A glutamate projects from a helix of the target, a response regulator receiver domain-containing protein from Burkholderiaceae, beside a short strand and its flanking loops. A 126-residue nanobody is modelled against this site, mostly through its CDR3 loop. All structures and changes in binding here are predictions, not measurements.

Target: MDPFAPAPKVTVWRMPRPASLQNHLLMIADDDQLACQSAAQVLRLAGFEVLTAYSGQEALRLARAAQPAVAILDLSMRIGNGWDTATTLRDEAQEMLLIAHTGFSTHSEWQRAESCGFDAYFVKPCDHDRLIGLIREFLGSCPRANSD

Starting binder: QVQLQESGGGLVAAGGSLRLSCAASGNSISDKTMGWYRQAPGKERELVASINSDGNTGYADSVKGRFTISRDNAKNTVYLAMASLKPEDTAVYYCAAGWNFDWYPLPGKPSAYQYWGQGTQVTVSS

Structure prediction before any mutation:
Amino acid sequence: MDPFAPAPKVTVWRMPRPASLQNHLLMIADDDQLACQSAAQVLRLAGFEVLTAYSGQEALRLARAAQPAVAILDLSMRIGNGWDTATTLRDEAQEMLLIAHTGFSTHSEWQRAESCGFDAYFVKPCDHDRLIGLIREFLGSCPRANSD
Amino acid sequence: QVQLQESGGGLVAAGGSLRLSCAASGNSISDKTMGWYRQAPGKERELVASINSDGNTGYADSVKGRFTISRDNAKNTVYLAMASLKPEDTAVYYCAAGWNFDWYPLPGKPSAYQYWGQGTQVTVSS
Repeated sequence: MDPFAPAPKVTVWRMPRPASLQNHLLMIADDDQLACQSAAQVLRLAGFEVLTAYSGQEALRLARAAQPAVAILDLSMRIGNGWDTATTLRDEAQEMLLIAHTGFSTHSEWQRAESCGFDAYFVKPCDHDRLIGLIREFLGSCPRANSD
Repeated sequence: QVQLQESGGGLVAAGGSLRLSCAASGNSISDKTMGWYRQAPGKERELVASINSDGNTGYADSVKGRFTISRDNAKNTVYLAMASLKPEDTAVYYCAAGWNFDWYPLPGKPSAYQYWGQGTQVTVSS
């Protein structure tokens, strides 16, 4: 496969199936603060509770503290740093839905994201309906750890 | 959220044709990627064909040119038209629905599909 061929607009490699979820909290990590806030607002209007992180370091701290059910990570956060953040997030949260939302649009970057443990990959500009639908599908398919 | 029911299986002579149907209920399939998988005795479940929400299709090499997947969103139904059937096509055929992902460059993995039917038996006699 040509490593410079375009990646698919939306990919799902797997849907995690945790035995239960502690919460339905989302986290968005993107060092473009305006883009991050705009994406978070779209998700909040769709009914989600969303945390924002503007660096890889902040994303890791929030993930450890809040244990979100879903993380959406921009891989272009500082060269090389977004990839390390993704690997660490996957290692520390095996059952989290980990979504890449990135301007990286080549097949080689797409393959690298699968190798880092991403469950899904969305090429910017975001198809918000499909992103919301994926998150709803995931959250609706997992039982909560505590009833009510 | 989506319940899938296959039909149209049966016994058919080699060289014959069958058309499988997968009726969905509980929710619309218009925003889903749909697939057909099959499992022969003693073998792992394998992809046969898939179709995404935009109508783009993918096929296993072993069925390419003989099988056609299609969808009718108005009837909430997916079809697998099978022609030039061979004894090697004998298997239980499963319909699967996954969240709306694009096909490229790899066929969807079973892990991408959340909903599965109970299967329909296809037997091709020599």

Numbering runs sequentially along each chain rather than by an antibody scheme. Every swap is in the binder and is made on the running best, initially the starting design.

## Variant 1

Problem: In CDR3, L106 has no steady contact, S111 hydrogen-bonds to the backbone of target W13 and M15 and rests on R14, and A112 lies against target V12 and W13. After L106F/S111V/A112L, how well does the nanobody bind?

Solution: Less well, by prediction, so the starting design stays. No reliable pose emerges. Losing the serine hydroxyl or crowding the target backbone could be responsible.

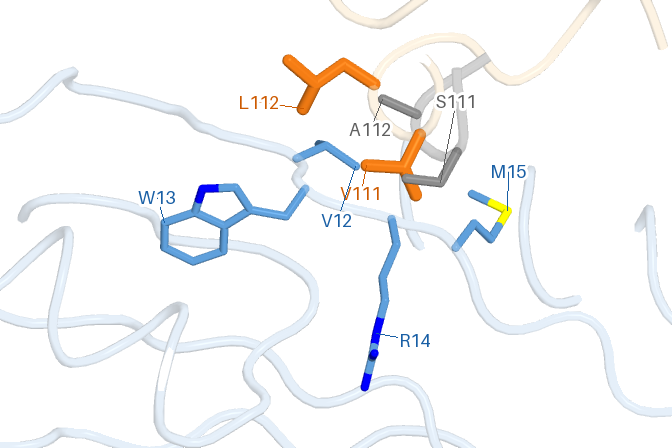
A112L and S111V beside target V12, W13, R14 and M15, with old side chains gray, new ones orange and target residues blue. In every panel, a dashed line is a polar contact in that particular model; the description keeps to bonds found in a majority of the models.

## Variant 2

Problem: F101 sits against target T11 and V12, while the backbone of Y113 hydrogen-bonds to target R17. Tell me plainly: does F101G/Y113F help or harm?

Solution: It harms predicted binding and leaves the pose uncertain. Phenylalanine could keep the backbone bond at 113, so the missing ring at 101 is the likelier cause, though neither swap is isolated.

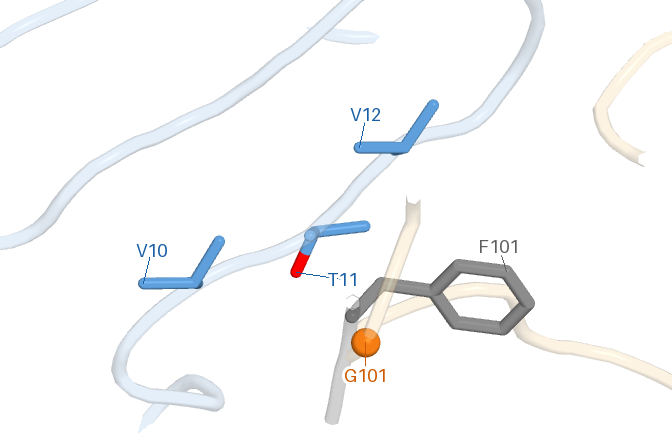
F101G laid onto the earlier pose, with target V10, T11 and V12.

## Variant 3

Problem: K32, in CDR1, forms a salt bridge with target E137, and A112 touches target V12 and W13. Does K32R/A112D affect binding?

Solution: It seems to: modelled binding weakens, with no dependable structure. Arginine keeps the positive charge, whereas aspartate brings a charge to a nonpolar contact, which may be the greater cost.

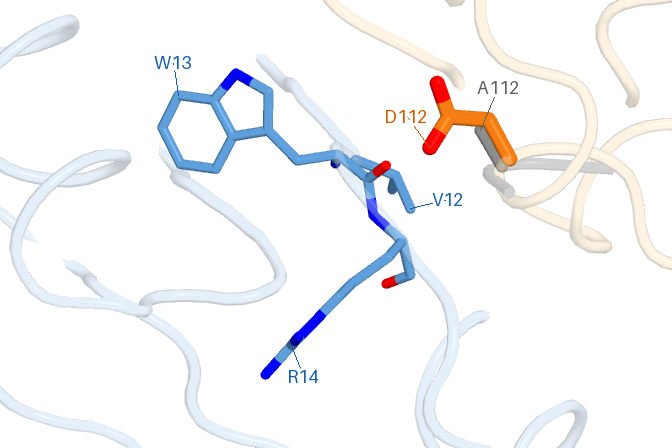
A112D on the earlier pose, near target V12, W13 and R14.

## Variant 4

Problem: Would K32Q, replacing the lysine paired with target E137, tighten or loosen the grip?

Solution: Loosen it, the prediction says. Its contacts cannot be trusted, but neutral glutamine cannot form a salt bridge and perhaps offers too little in exchange.

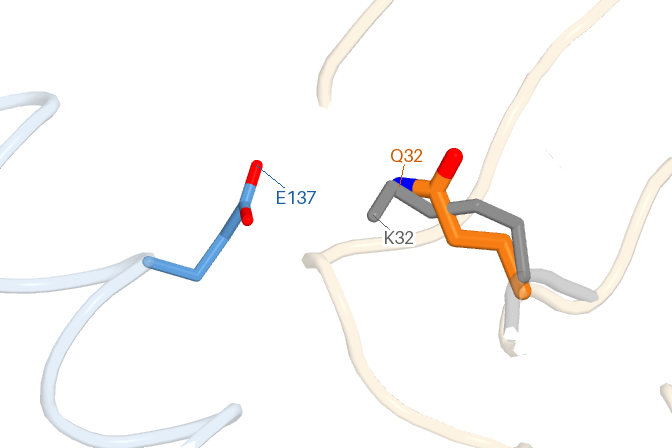
K32Q on the earlier pose, beside target E137.

## Variant 5

Problem: D102, in CDR3, hydrogen-bonds to the backbone of target K9 and V10, pairs backbone to backbone with V10, and forms a salt bridge with target R130. After D102P, how well does the binder hold?

Solution: Less well, as computed, and its placement is unclear. Proline has neither a carboxylate nor a backbone NH, so it probably dismantles this network.

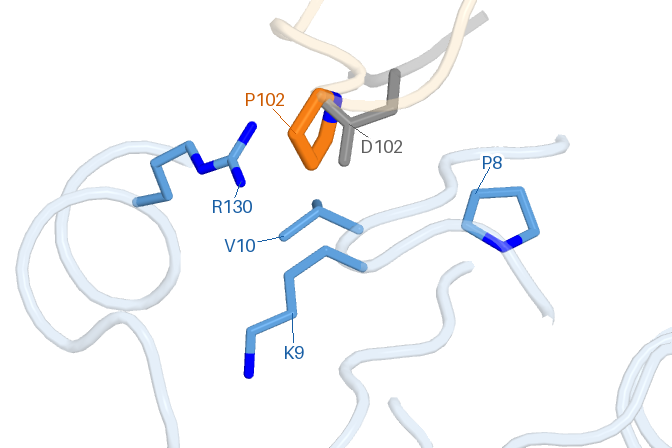
D102P on the earlier pose, among target P8, K9, V10 and R130.

## Variant 6

Problem: N100 grazes target V10 and R130, F101 covers target T11 and V12, and P105 meets target M1, H107 and W110. Does N100K/F101K/P105Y help or harm?

Solution: It is predicted to harm, so the starting design remains the running best. No convincing pose is found. Two lysines near target R130 might be repelled, and the original ring contacts may be missed.

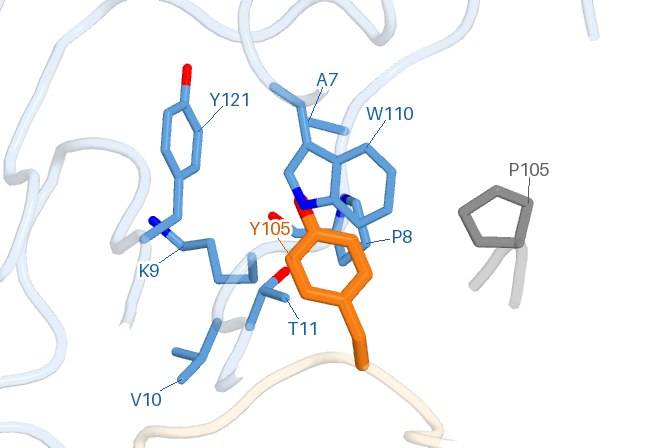
P105Y on the earlier pose, with target residues including P8, T11 and W110.

## Variant 7

Problem: W99, in CDR3, lies on the target helix at G133, L134 and E137. Tell me whether W99V affects binding.

Solution: It seems to: predicted binding improves, and this becomes the running best. V99 touches target V12, L134 and E137, while binder F101 gains target V10. The compact, branched side chain may fit between helix and strand and let the loop settle.

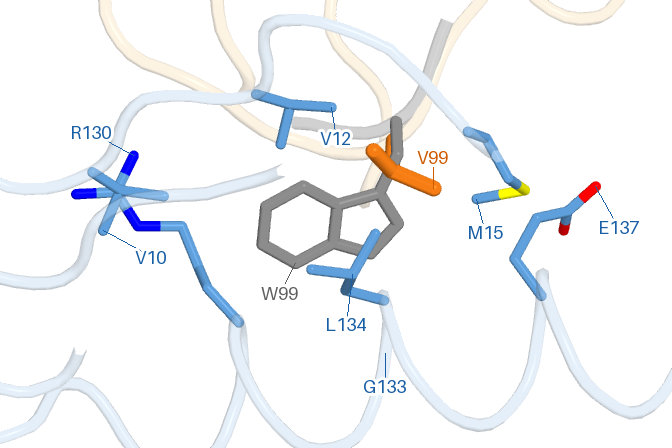
W99V with target V10, V12, G133, L134 and E137.

## Variant 8

Problem: D102 links the backbone of target K9 and V10 with the charge of R130. Would D102W tighten or loosen the grip?

Solution: Loosen it greatly, by prediction, leaving no credible pose. Tryptophan retains the backbone NH that proline lacks, so the two losses together suggest that the small, acidic side chain itself matters.

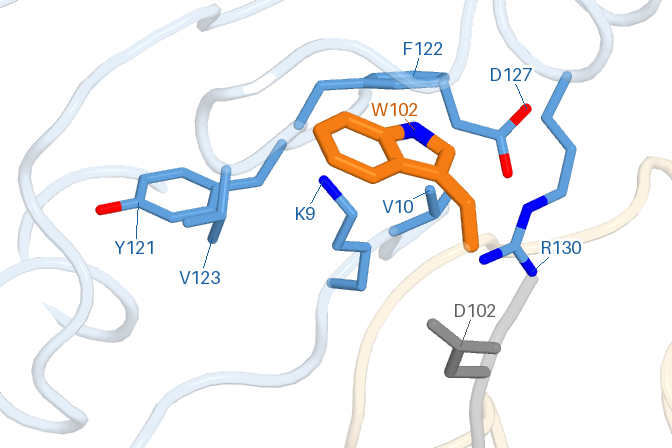
D102W on the earlier pose, with target residues including K9, V10 and R130.

## Variant 9

Problem: V99 nestles against target V12, L134 and E137. After V99A, how well does the nanobody bind?

Solution: Far less well in the model. The new contacts are uncertain, but a lone methyl group is probably too small to cover this largely nonpolar patch.

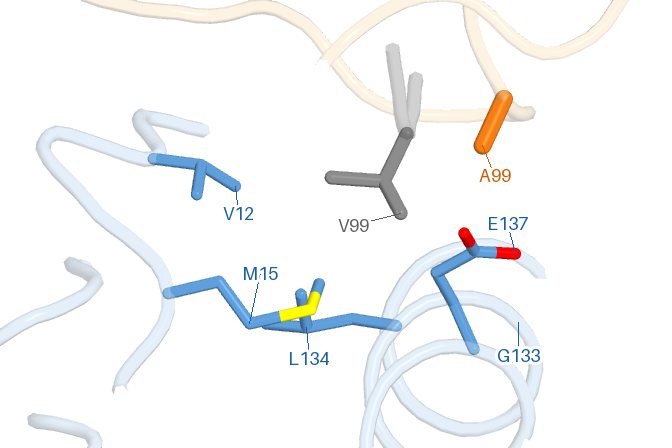
V99A near target V12, L134 and E137.

## Variant 10

Problem: In the running best, N100 leans on target R130. Plainly, does N100L help or harm?

Solution: It harms computed binding badly, and no firm pose results. Leucine is similar in size but cannot hydrogen-bond through its side chain, which may suit the surroundings of a charged arginine poorly.

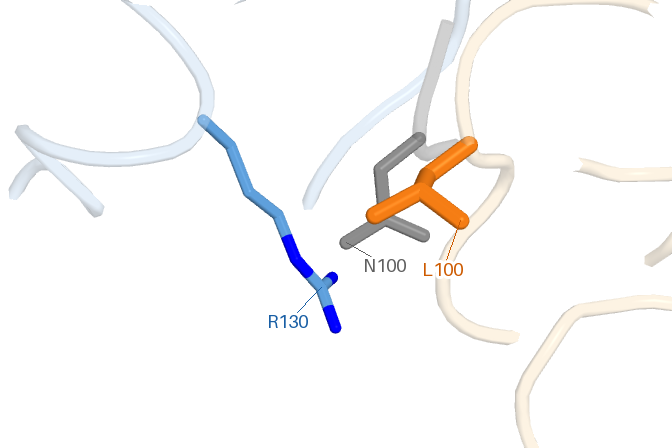
N100L beside target R130.

## Variant 11

Problem: K32 pairs with target E137, and V99 touches target V12, L134 and E137. Does K32Y/V99W affect binding?

Solution: Apparently so: predicted binding improves, and both swaps enter the running best. Y32 lies against target E137 and hydrogen-bonds to it. W99 regains its helix contacts and bonds to the backbone of target R130. Binder D102 loses its bond to target K9, and Y115 its packing against target E137.

This design differs from the start only by K32Y, so tyrosine appears preferable to lysine alongside W99. Its ring and hydroxyl may repay the lost charge as glutamine cannot.

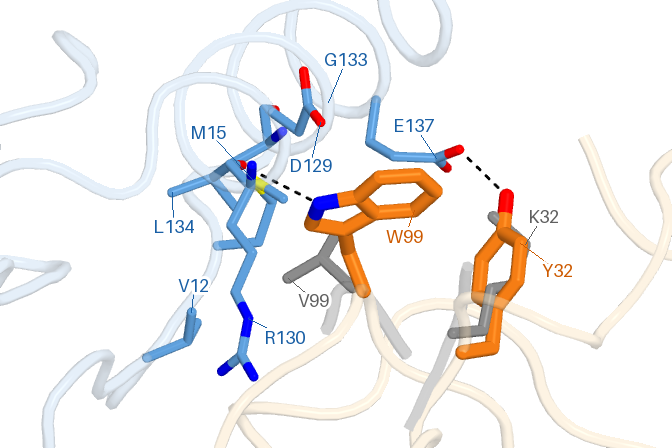
V99W and K32Y with target R130, G133, L134 and E137.

## Variant 12

Problem: Y32 bonds to target E137, K109 forms a salt bridge with target E114, and S111 contacts target W13 and R14. Would Y32D/K109E/S111Y tighten or loosen the grip?

Solution: It is expected to loosen sharply, with no trustworthy pose. Two new acids would face target glutamates, making repulsion plausible, and tyrosine may be too bulky at 111.

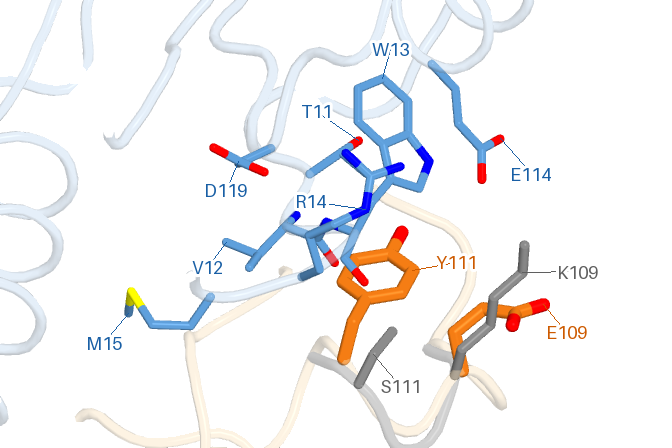
S111Y and K109E on the earlier pose, near target W13, R14, M15 and E114.

## Variant 13

Problem: Y32 engages target E137, L106 has no lasting partner, and S111 bonds to the backbone of target W13 and rests on R14. After Y32R/L106G/S111G, how well does the binder hold?

Solution: Far better, by prediction, and all three swaps carry forward. R32 forms a salt bridge with target E137, G111 bonds backbone to backbone with target M15, and G106 still makes no steady contact. Binder Y104 gains packing against target T11 and a bond to the backbone of V12. D102 recovers its bond to target K9, while W99 loses its bond to target R130.

The glycines may let CDR3 bend closer to the strand, though no single swap can take the credit. Arginine's presence here also points toward A112D as the trouble in variant 3.

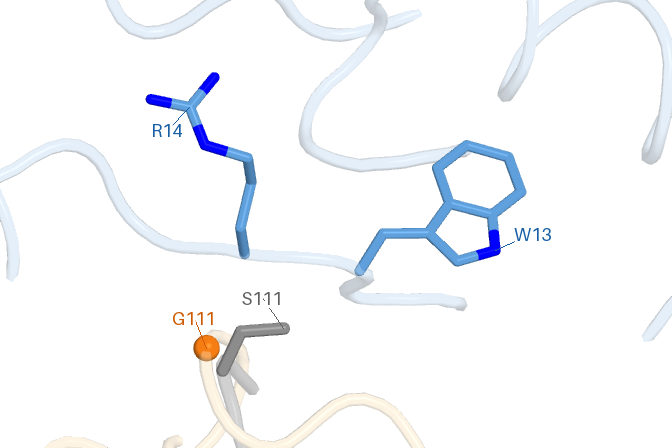
S111G beside target W13 and R14.

## Variant 14

Problem: Y104 now lies among target T11, W13 and W110 and hydrogen-bonds to the backbone of V12. Does Y104I help or harm?

Solution: It harms predicted binding severely, and the pose is unresolved. Isoleucine is hydrophobic but lacks the flat ring and hydroxyl, suggesting that greasiness alone is insufficient here.

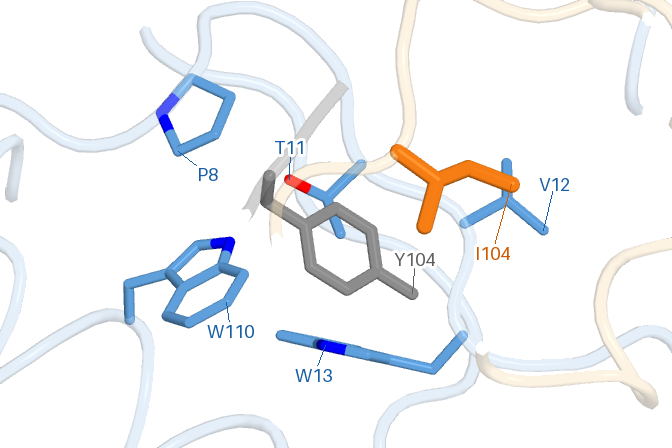
Y104I on the earlier pose, among target T11, V12, W13 and W110.

## Variant 15

Problem: Y115, at the end of CDR3, only brushes target E137. Tell me whether Y115K affects binding.

Solution: It seems to: computed binding weakens greatly. K115 finds no stable partner, although W99 regains its bond to target R130 and binder Q114 reaches target E137. These contacts do not explain the loss.

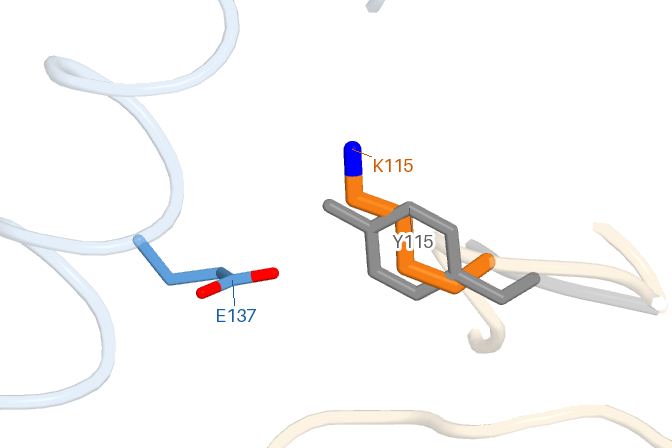
Y115K near target E137.

## Variant 16

Problem: Y104 spans target T11, V12, W13 and W110. Would Y104N tighten or loosen the grip?

Solution: Loosen it by a wide margin, as modelled. N104 makes no persistent contact, and binder P105 loses target M1. Asparagine is polar but probably too short. Taken with isoleucine, it suggests a need for tyrosine's reach and aromatic surface.

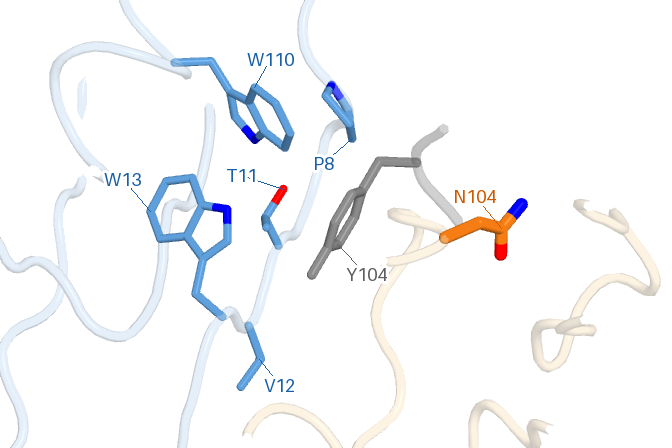
Y104N with target T11, V12, W13 and W110.

## Variant 17

Problem: F101 covers target V10, T11 and V12, and binder Q114 rests on target M15. After F101R/Q114L, how well does the nanobody bind?

Solution: Much less well, the prediction says, with no assured pose. Arginine likely suits the valine-rich strand poorly. Every replacement of F101 has lost, but always in company with other swaps.

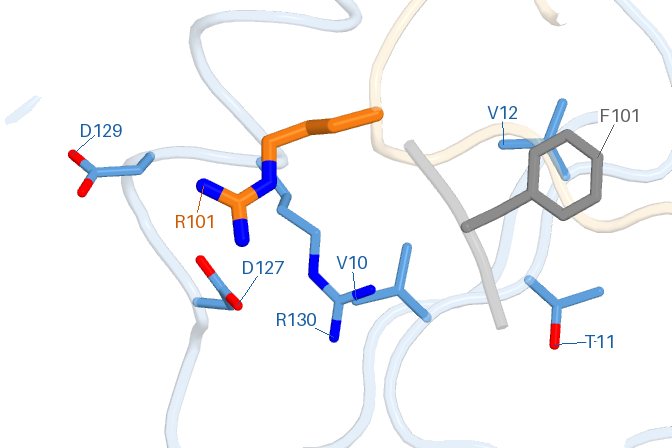
F101R on the earlier pose, near target V10, T11, V12 and R130.

## Variant 18

Problem: W99 lies on target G133 and L134, while binder G111 and Q114 both contact target M15. Does W99I/G111S/Q114R help or harm?

Solution: It harms predicted binding heavily, so the running best stands. Without a reliable pose, the cause is open: serine may restrict the loop, isoleucine covers less helix, and arginine adds charge beside a methionine.

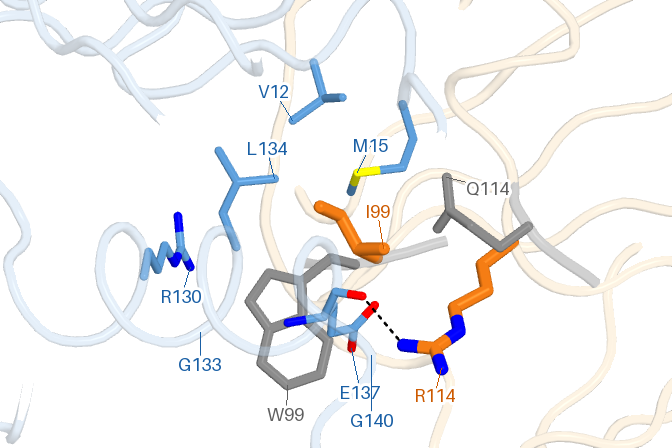
W99I and Q114R with target M15, G133, L134 and E137.

## What the target favors

The overall best is variant 13, predicted to bind far better than the start and differing from it by K32R/L106G/S111G.

Final binder: QVQLQESGGGLVAAGGSLRLSCAASGNSISDRTMGWYRQAPGKERELVASINSDGNTGYADSVKGRFTISRDNAKNTVYLAMASLKPEDTAVYYCAAGWNFDWYPGPGKPGAYQYWGQGTQVTVSS

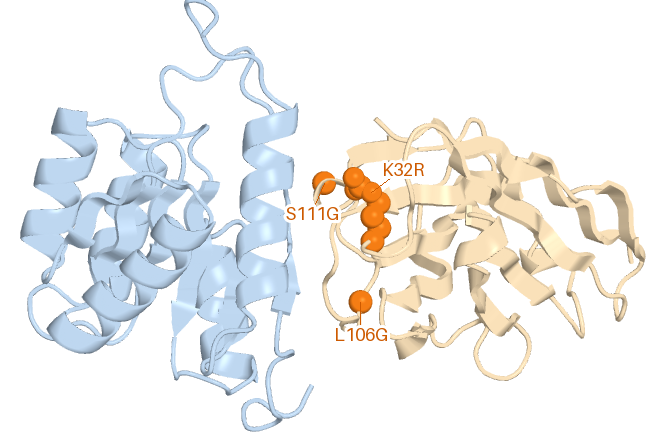
The final complex, with the target pale blue, the binder pale orange and side chains that differ from the start as orange spheres.

Along the target strand, the predictions favor a small acid at binder 102, bonding to the backbone of target K9 and V10 and pairing with R130. Aromatic residues flank it: F101 over the strand, and Y104 reaching target W13 and W110.

At the helices, they favor arginine or tyrosine at binder 32 for target E137, with K109 retained opposite target E114. Binder 99 needs a hydrophobic side chain larger than alanine, with valine or tryptophan serving depending on its neighbors. Glycines at 106 and 111 are favored as a set with R32, and N100 and Y115 are worth keeping despite their modest contacts.

The predictions argue against replacing D102 or Y104. More tentatively, since these swaps come in groups, they disfavor acids facing the target's glutamates, charge at binder 101, bulk at 111, and either at 112.